The target is a RusA-like resolvase.

Target sequence: MEIDFFVPGLAAPQGSKNSYTIRNKAGKVVGVNIVEQNSKTLRPWRADVKVFAQKAMQERGQQICDDAIYLHCDFVMKRPSGTPKTRRTPPAVKKPDLDKLIRAIGDALKGTVYTEDSRIVEIRATKRIAEIGETPGVFIHVGVTDDDRVA

Starting nanobody, numbered sequentially along the chain: QLQLQESGPGLVKPSETLSLTCTVSGGSISSKGHIYGWIRQPPGKGLEWIGHINSSGNTYYNPSLENRVTISVDTSKNQFSLKLSSVTAADTAVYYCARHNFRLLPPGAFGVRGQGTLVTVSS

Co-folded model of the target and the binder:
């Protein structure tokens, strides 16, 4: 199994949480509700990633696998409007955090490309600002490592 | 080692089609997990993304160029190409072919690219 694809869009981070105390009419704490801080942007983004991954798997005749997996991501962040057009594109040093962007991809591919996130044995990732005219999104390359198979 | 080399006319007349070819050596263009594309640098400006093509033939283009640009692959010649129609002086630039390489360090967009070729659009 090996696929590569590009998912256009504004990549959303995962792993930032909010919590809410649930109280009864007497004011007693009866629970805590924990929700994803960015759920309005994260859910559509993960859905898009999953759709593009499903298409890539189908186009390549690939089946979901249990093997050891490598995941490579290149996140293309939206180019800020004030970015100079005559200079080298600066590094993407603002939020969202790269590790949280990777988390969203890892969850979105589960059940489509691999069975469980624990199958991922190698991650390589970058975050960069889009070049002039470049569509924001993520380049994804995922496949089976040689470690789990006869070479 | 993988190498990319641009070829094509250095001078193109306005309204005609700019046509460039990238020859890949030291590897097969039909290998899975590779994305190929074109970038350009107009005089005095930064790099501008033209587009890319994946191993399934799916393309993504710069929205400002998408109605004029075609990227294609010829696996029998181990080449991919750029056609940009209806050119004007604004299309004068150094054109680079490139591969998005997930397997070299560091990973990132188009870490392997050719030396570039100047294309001048002039009467």
């Amino acid at each position: 199994m090996e696929i590569d694809f590009f998912v256009p869009g504004l990549a959303a981070p995962q792993g930032s949480k909010n919590s809410y105390t649930i109280r009864n009419k007497a004011g007693k704490v009866v629970g805590v509700n924990i929700v994803e801080q960015n759920s309005k942007t994260l859910r559509p983004w993960r859905a898009d990633v999953k759709v593009f991954a499903q298409k890539a798997m189908q186009e390549r005749g690939q089946q979901i696998c249990d093997d050891a997996i490598y995941l490579h991501c290149d996140f293309v962040m939206k180019r800020p409007s004030g970015t100079p057009k005559t200079r080298r594109t600066p590094p993407a040093v603002k939020k969202p955090d790269l590790d949280k962007l990777i988390r969203a991809i890892g969850d979105a591919l589960k059940g489509t490309v691999y069975t469980e996130d624990s199958r991922i044995v190698e991650i390589r990732a970058t975050k960069r600002i889009a070049e002039i005219g470049e569509t924001p999104g993520v380049f994804i390359h995922v496949g089976v490592t040689d470690d789990d198979r006869v070479a | 080692q993988l190498q990319l080399q641009e070829s094509g006319p250095g001078l193109v007349k306005p309204s005609e089609t700019l046509s460039l070819t990238c020859t890949v050596s030291g590897g097969s263009i039909s290998s899975k997990g590779h994305i190929y594309g074109w970038i350009r640098q107009p005089p005095g400006k930064g790099l501008e993304w033209i587009g890319h093509i994946n191993s399934s033939g799916n393309t993504y283009y710069n929205p400002s160029l998408e109605n004029r640009v075609t990227i294609s692959v010829d696996t029998s010649k181990n080449q991919f190409s750029l056609k940009l129609s209806s050119v004007t002086a604004a299309d004068t630039a150094v054109y680079y072919c490139a591969r998005h390489n997930f397997r070299l360090l560091p990973p990132g967009a188009f870490g392997v690219r050719g030396q570039g070729t100047l294309v001048t659009v002039s009467s």

All structures and binding outcomes described here are computed predictions, not measurements.

Round 1 tries R103F in the binder's CDR3, where Arg103 forms a salt bridge with target Glu2 and a backbone hydrogen bond to target Arg124. The mutation is disfavored by the calculation. The variant cannot be placed reliably, but a likely cost is the salt bridge, which an uncharged ring cannot make.

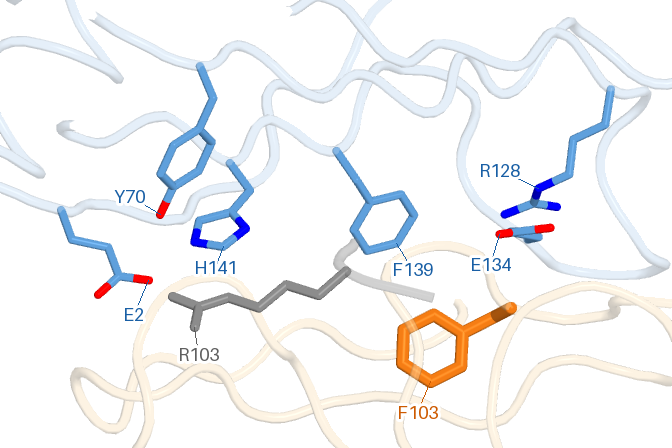
R103F overlaid on the earlier pose, with the old side chain gray, the new one orange, and target residues including Glu2, Tyr70 and His141 blue. Throughout, dashed lines are the polar contacts of just the one model drawn; the text counts only contacts that most of the models share.

Round 2 makes G33S in CDR1, at a glycine whose backbone hydrogen-bonds to target Asp4. By the score, serine is inferior, and its binding pose is uncertain. A backbone this close to a target strand may leave little room for even a small side chain.

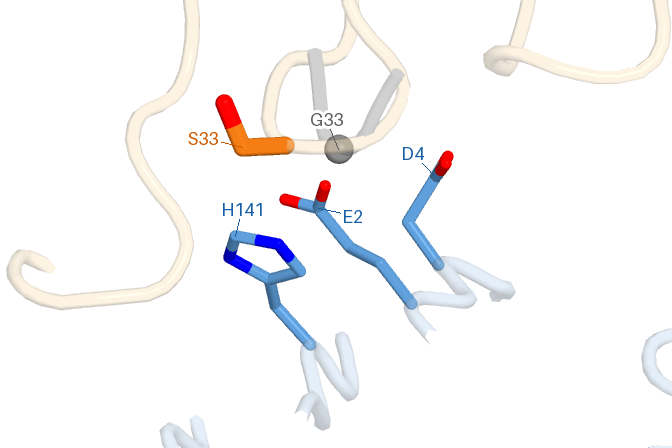
G33S overlaid on the earlier pose, near target Glu2, Asp4 and His141.

In round 3 the mutation is Y60K. Tyr60 of CDR2 lies against target Phe6 and Pro8 and hydrogen-bonds to the Phe6 backbone. The calculation strongly disfavors the change, and no dependable pose emerges. A flexible, charged lysine is probably a poor substitute for a broad ring on this nonpolar patch.

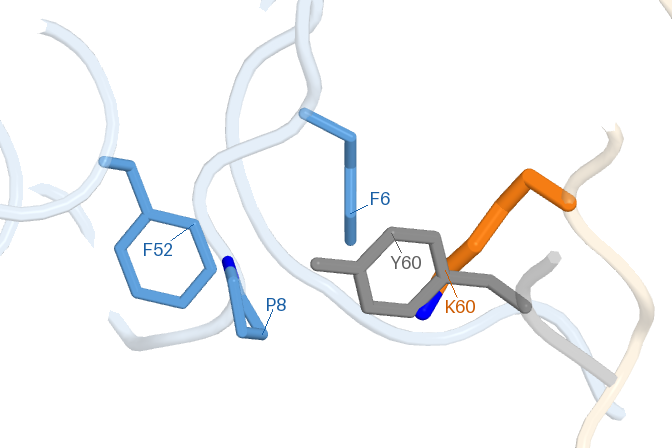
Y60K with target Phe6, Pro8 and Phe52.

Round 4 tests H100I in CDR3. His100 hydrogen-bonds to target Asp74 and rests against both that residue and target Phe139. The variant is inferior by the score. Its placement is unresolved, though isoleucine would presumably leave the aspartate without its polar partner.

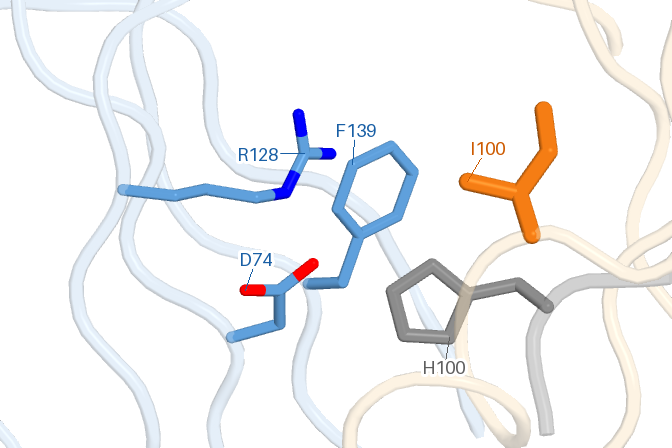
H100I with target Asp74, Arg128 and Phe139.

Round 5 introduces H52Y at a CDR2 histidine that contacts target Phe6 and Phe139. The score is essentially unchanged, so histidine stays. Tyrosine touches the same rings, while binder Tyr60 loses its hydrogen bond and its contact with target Pro8, and binder His100 leaves target Phe139. The larger ring seems to fit at some expense to its neighbors.

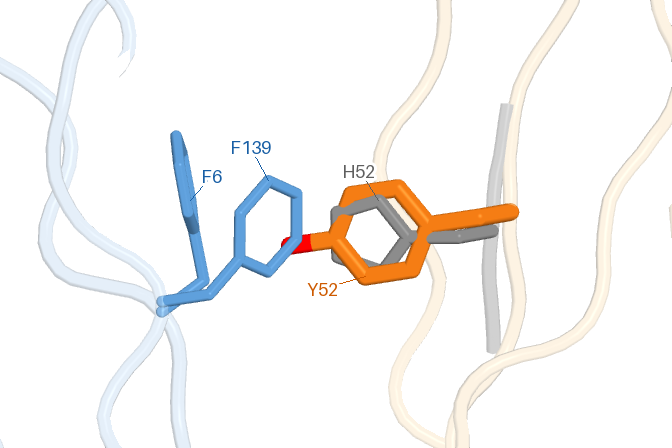
H52Y with target Phe6 and Phe139.

Round 6 adds a hydroxyl with F102Y in CDR3, where Phe102 sits against target His72, Phe139 and His141. The calculation has no real preference, and the mutation is not kept. Tyr102 exchanges contact with target His72 for Ile140 and retains the rest, apparently an even trade.

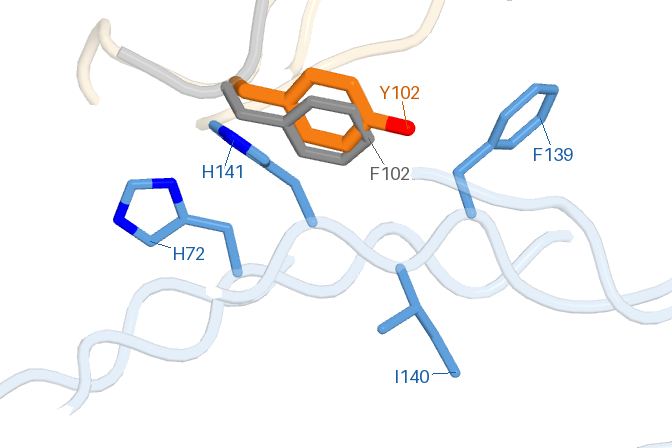
F102Y with target His72, Phe139, Ile140 and His141.

Round 7 makes H34P at a CDR1 histidine that only grazes target Asp4. Proline is disfavored by the calculation and yields no trustworthy pose. So faint a contact hardly explains the result. Proline restricts the backbone and may distort the loop beside binder Gly33.

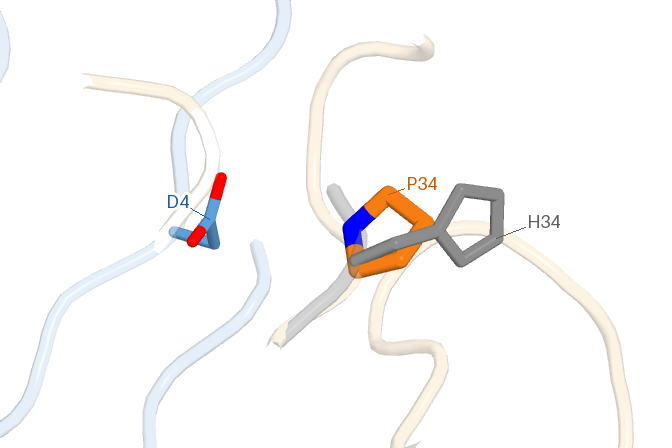
H34P overlaid on the earlier pose, near target Asp4.

Round 8, still working from the starting design, tries A109G. Ala109 of CDR3 makes a backbone hydrogen bond to target Asp74. The calculation favors the variant, which becomes the best design so far. Gly109 only brushes target Asp74 and Arg128. Elsewhere, binder Phe102 gains contact with target Cys73, and binder Lys32 is no longer close to the like charge of target Arg60. Hydrogen bonds from binder Ser55 to target Arg60 and from the binder Arg103 backbone to target Arg124 are lost. These mixed changes give no clear explanation, though glycine may let the loop settle more comfortably.

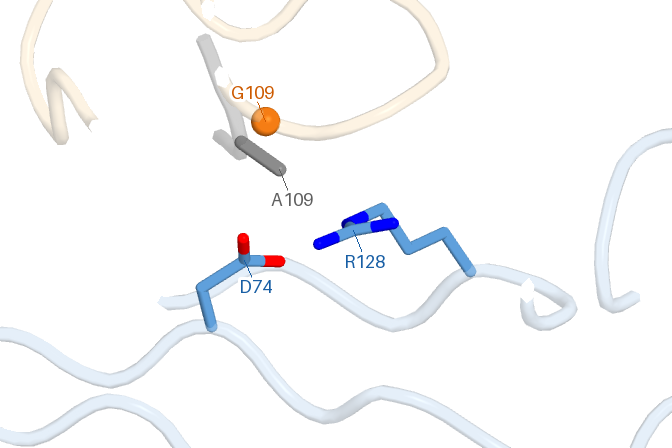
A109G with target Asp74 and Arg128.

With A109G carried forward, round 9 tests H100R, replacing the histidine that bonds to target Asp74 and touches target Phe139. The result is far inferior by the score, with no reliable pose. Arginine could in principle pair with aspartate, but it is long, and target Arg128 is nearby. Together with H100I, this suggests that the site needs histidine's compact shape as well as its polarity.

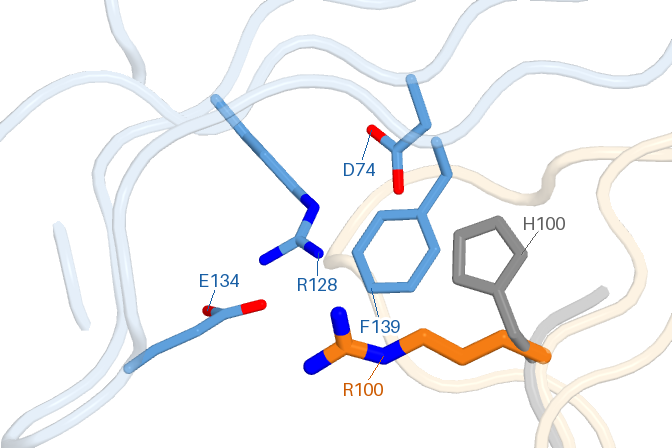
H100R overlaid on the earlier pose, near target Asp74, Arg128, Glu134 and Phe139.

Round 10 makes G108Y in CDR3. In the best design so far, the Gly108 backbone hydrogen-bonds to target Arg128 and Glu131. The calculation disfavors this mutation. Tyr108 holds no consistent contact with the target, perhaps because its bulk prevents the close approach that glycine allows.

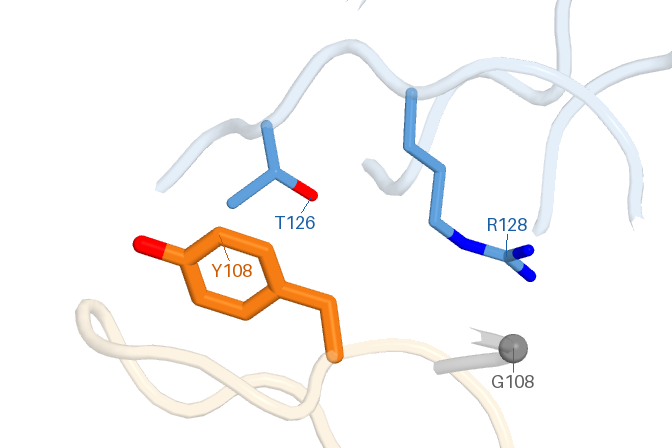
G108Y near target Thr126 and Arg128, with the earlier binder overlaid on the variant's pose.

Round 11 tries K32I in CDR1, where Lys32 lies against target Glu2 and forms a salt bridge with it. Isoleucine is superior by the score and joins A109G in the best design so far. Ile32 contacts target Glu2, Ile3, Asp4 and Arg60, and hydrogen bonds reappear from the binder Gly33 backbone to Asp4 and from binder Ser55 to Arg60. Broader packing, with no positive charge to oppose Arg60, probably outweighs the lost salt bridge.

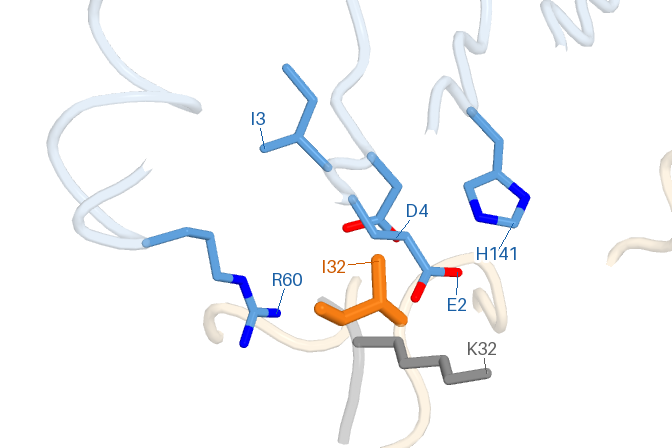
K32I with target Glu2, Ile3, Asp4, Arg60 and His141.

Round 12 introduces G109Y at the CDR3 glycine that lightly touches target Asp74 and Arg128. It is heavily disfavored by the calculation. The binder adopts a different pose, in which Tyr109 finds no lasting partner. With glycine ahead of alanine and tyrosine far behind glycine, this position appears to have very little room.

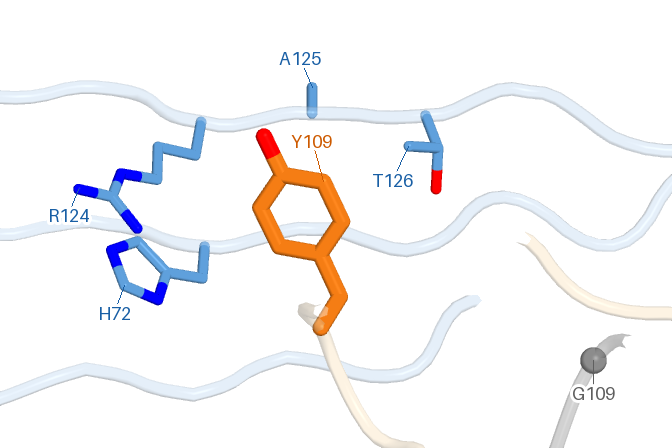
G109Y near target His72, Arg124, Ala125 and Thr126, with the earlier binder overlaid on the variant's pose.

In round 13 the mutation is N58Y in CDR2. Asn58 makes only marginal contact with target Glu59 in the best design so far. The two designs are about level by the score, and asparagine remains. Tyr58 both leans on and hydrogen-bonds to this helix glutamate, but the added contact brings no evident benefit.

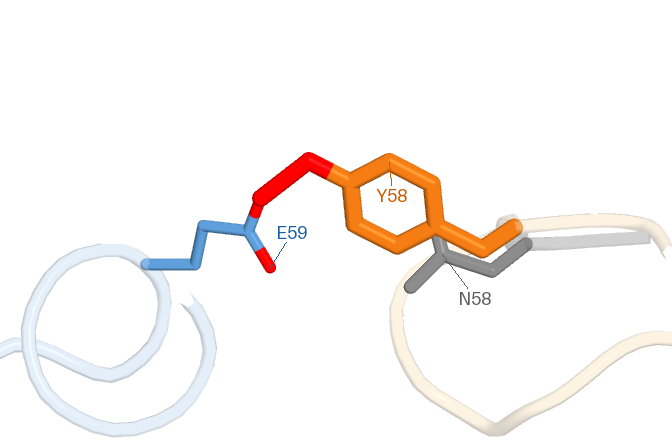
N58Y with target Glu59.

Round 14 tests F102L in CDR3, where Phe102 now touches target His72, Cys73, Asp74, Phe139, Ile140 and His141. The calculation strongly favors leucine, making this the best design so far. Leu102 keeps the packing against Phe139 and His141 and adds a backbone hydrogen bond to His72. Binder Arg103 regains its salt bridge with target Glu2 and meets His141, and binder Leu105 reaches His72, although binder Gly108 loses its bond to target Arg128. Unlike phenylalanine or tyrosine, the smaller leucine may let the surrounding loop seat closely on the target's strands.

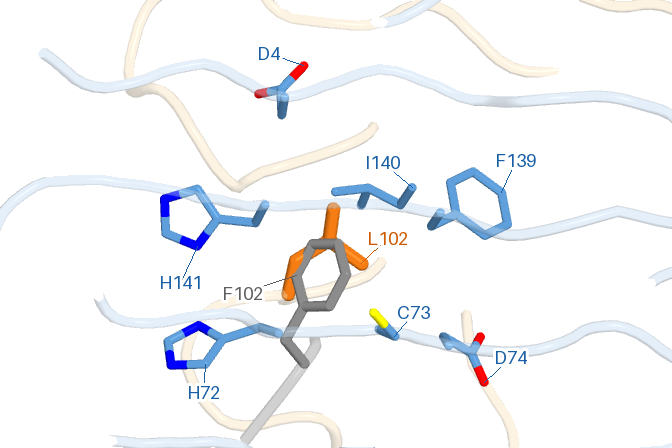
F102L among target residues including His72, Asp74, Phe139 and His141.

Round 15 makes L105M in CDR3, where Leu105 covers target His72, Cys73, Arg124 and Ala125. The calculation is indifferent, so leucine is retained. Met105 extends the contact to target Asp74 and Thr126, and the binder Arg103 backbone bonds to Arg124 again. The cost of ordering a more flexible side chain may offset its longer reach.

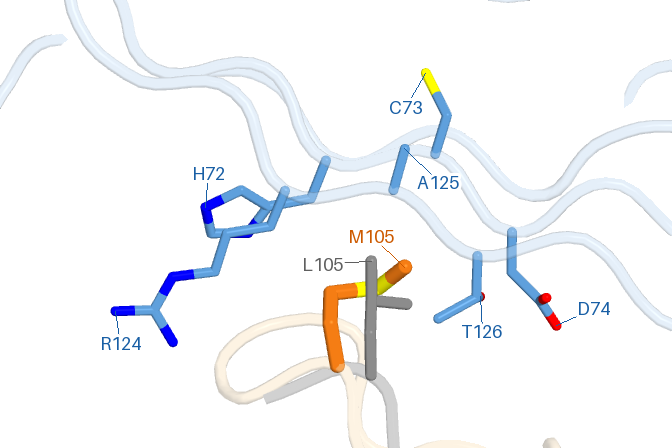
L105M with target His72, Cys73, Asp74, Arg124, Ala125 and Thr126.

Round 16 tries F110R at a CDR3 phenylalanine that rests on target Phe139. Arginine proves inferior by the score. It makes no stable target contact, although the backbones of binder Ser55 and Arg103 gain hydrogen bonds to target Arg60 and Arg124, respectively. Losing the aromatic packing is the likely cost, possibly compounded by positive charge near target Arg128.

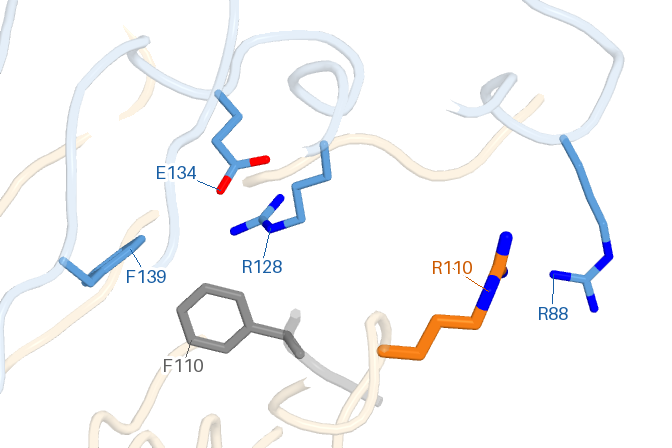
F110R with target Arg88, Arg128, Glu134 and Phe139.

Round 17 tests F110W, again replacing the ring that meets target Phe139. The score hardly moves, and phenylalanine stays. Trp110 hydrogen-bonds to target Glu134 instead, which may compensate for the lost packing in a way that arginine does not.

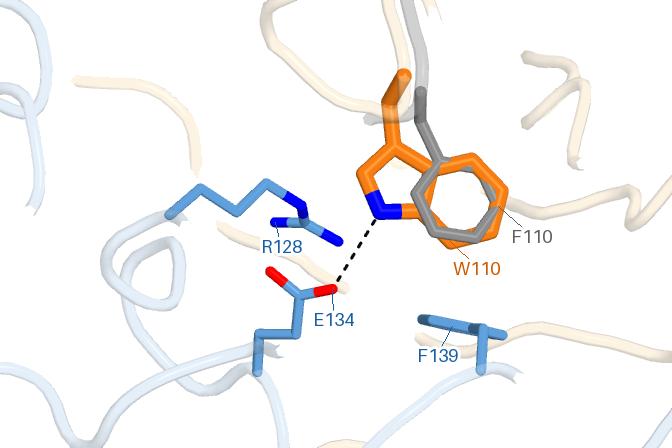
F110W with target Arg128, Glu134 and Phe139.

The best design overall is the one from round 14, carrying K32I, F102L and A109G. It is far superior to the start by the score, and its interface is predicted with confidence.

Final sequence: QLQLQESGPGLVKPSETLSLTCTVSGGSISSIGHIYGWIRQPPGKGLEWIGHINSSGNTYYNPSLENRVTISVDTSKNQFSLKLSSVTAADTAVYYCARHNLRLLPPGGFGVRGQGTLVTVSS

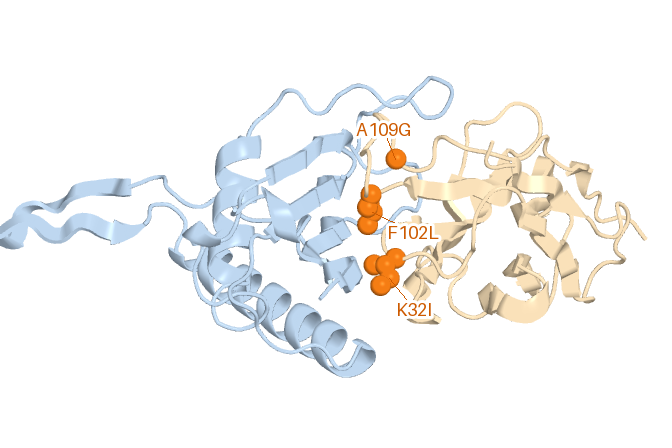
The whole final complex, with the target pale blue, the binder pale orange, and the side chains that differ from the start as orange spheres.

The predictions favor a binder that covers the target's strands with closely fitting side chains. Target Phe139 is central, contacted by binder Ile35, His52, His100, Leu102 and Phe110. In CDR3, they prefer leucine to an aromatic ring at 102, and accept leucine or methionine at 105 and phenylalanine or tryptophan at 110. In the other loops, they prefer isoleucine to lysine at 32, beside target Arg60, and tyrosine to lysine at 60, over target Phe6 and Pro8. Binder positions 52 and 58 tolerate tyrosine without gain.

Among polar contacts, the predictions favor keeping binder His100 on target Asp74 and binder Arg103 on target Glu2. The modelled interface also includes hydrogen bonds from binder Asn54, Ser55 and Ser56 to target Asp4 or Arg60, and backbone bonds from framework Gly46 and Trp49 to target Lys85 and Ile132, though none of these positions is varied here.

The changes to avoid, by these predictions, are added bulk at binder glycines 33, 108 and 109, proline at 34, and long, positively charged side chains at 32, 60, 100 and 110. Extra contacts from a single side chain do not reliably improve predicted binding, which seems to depend more on how well the whole loop sits against the target.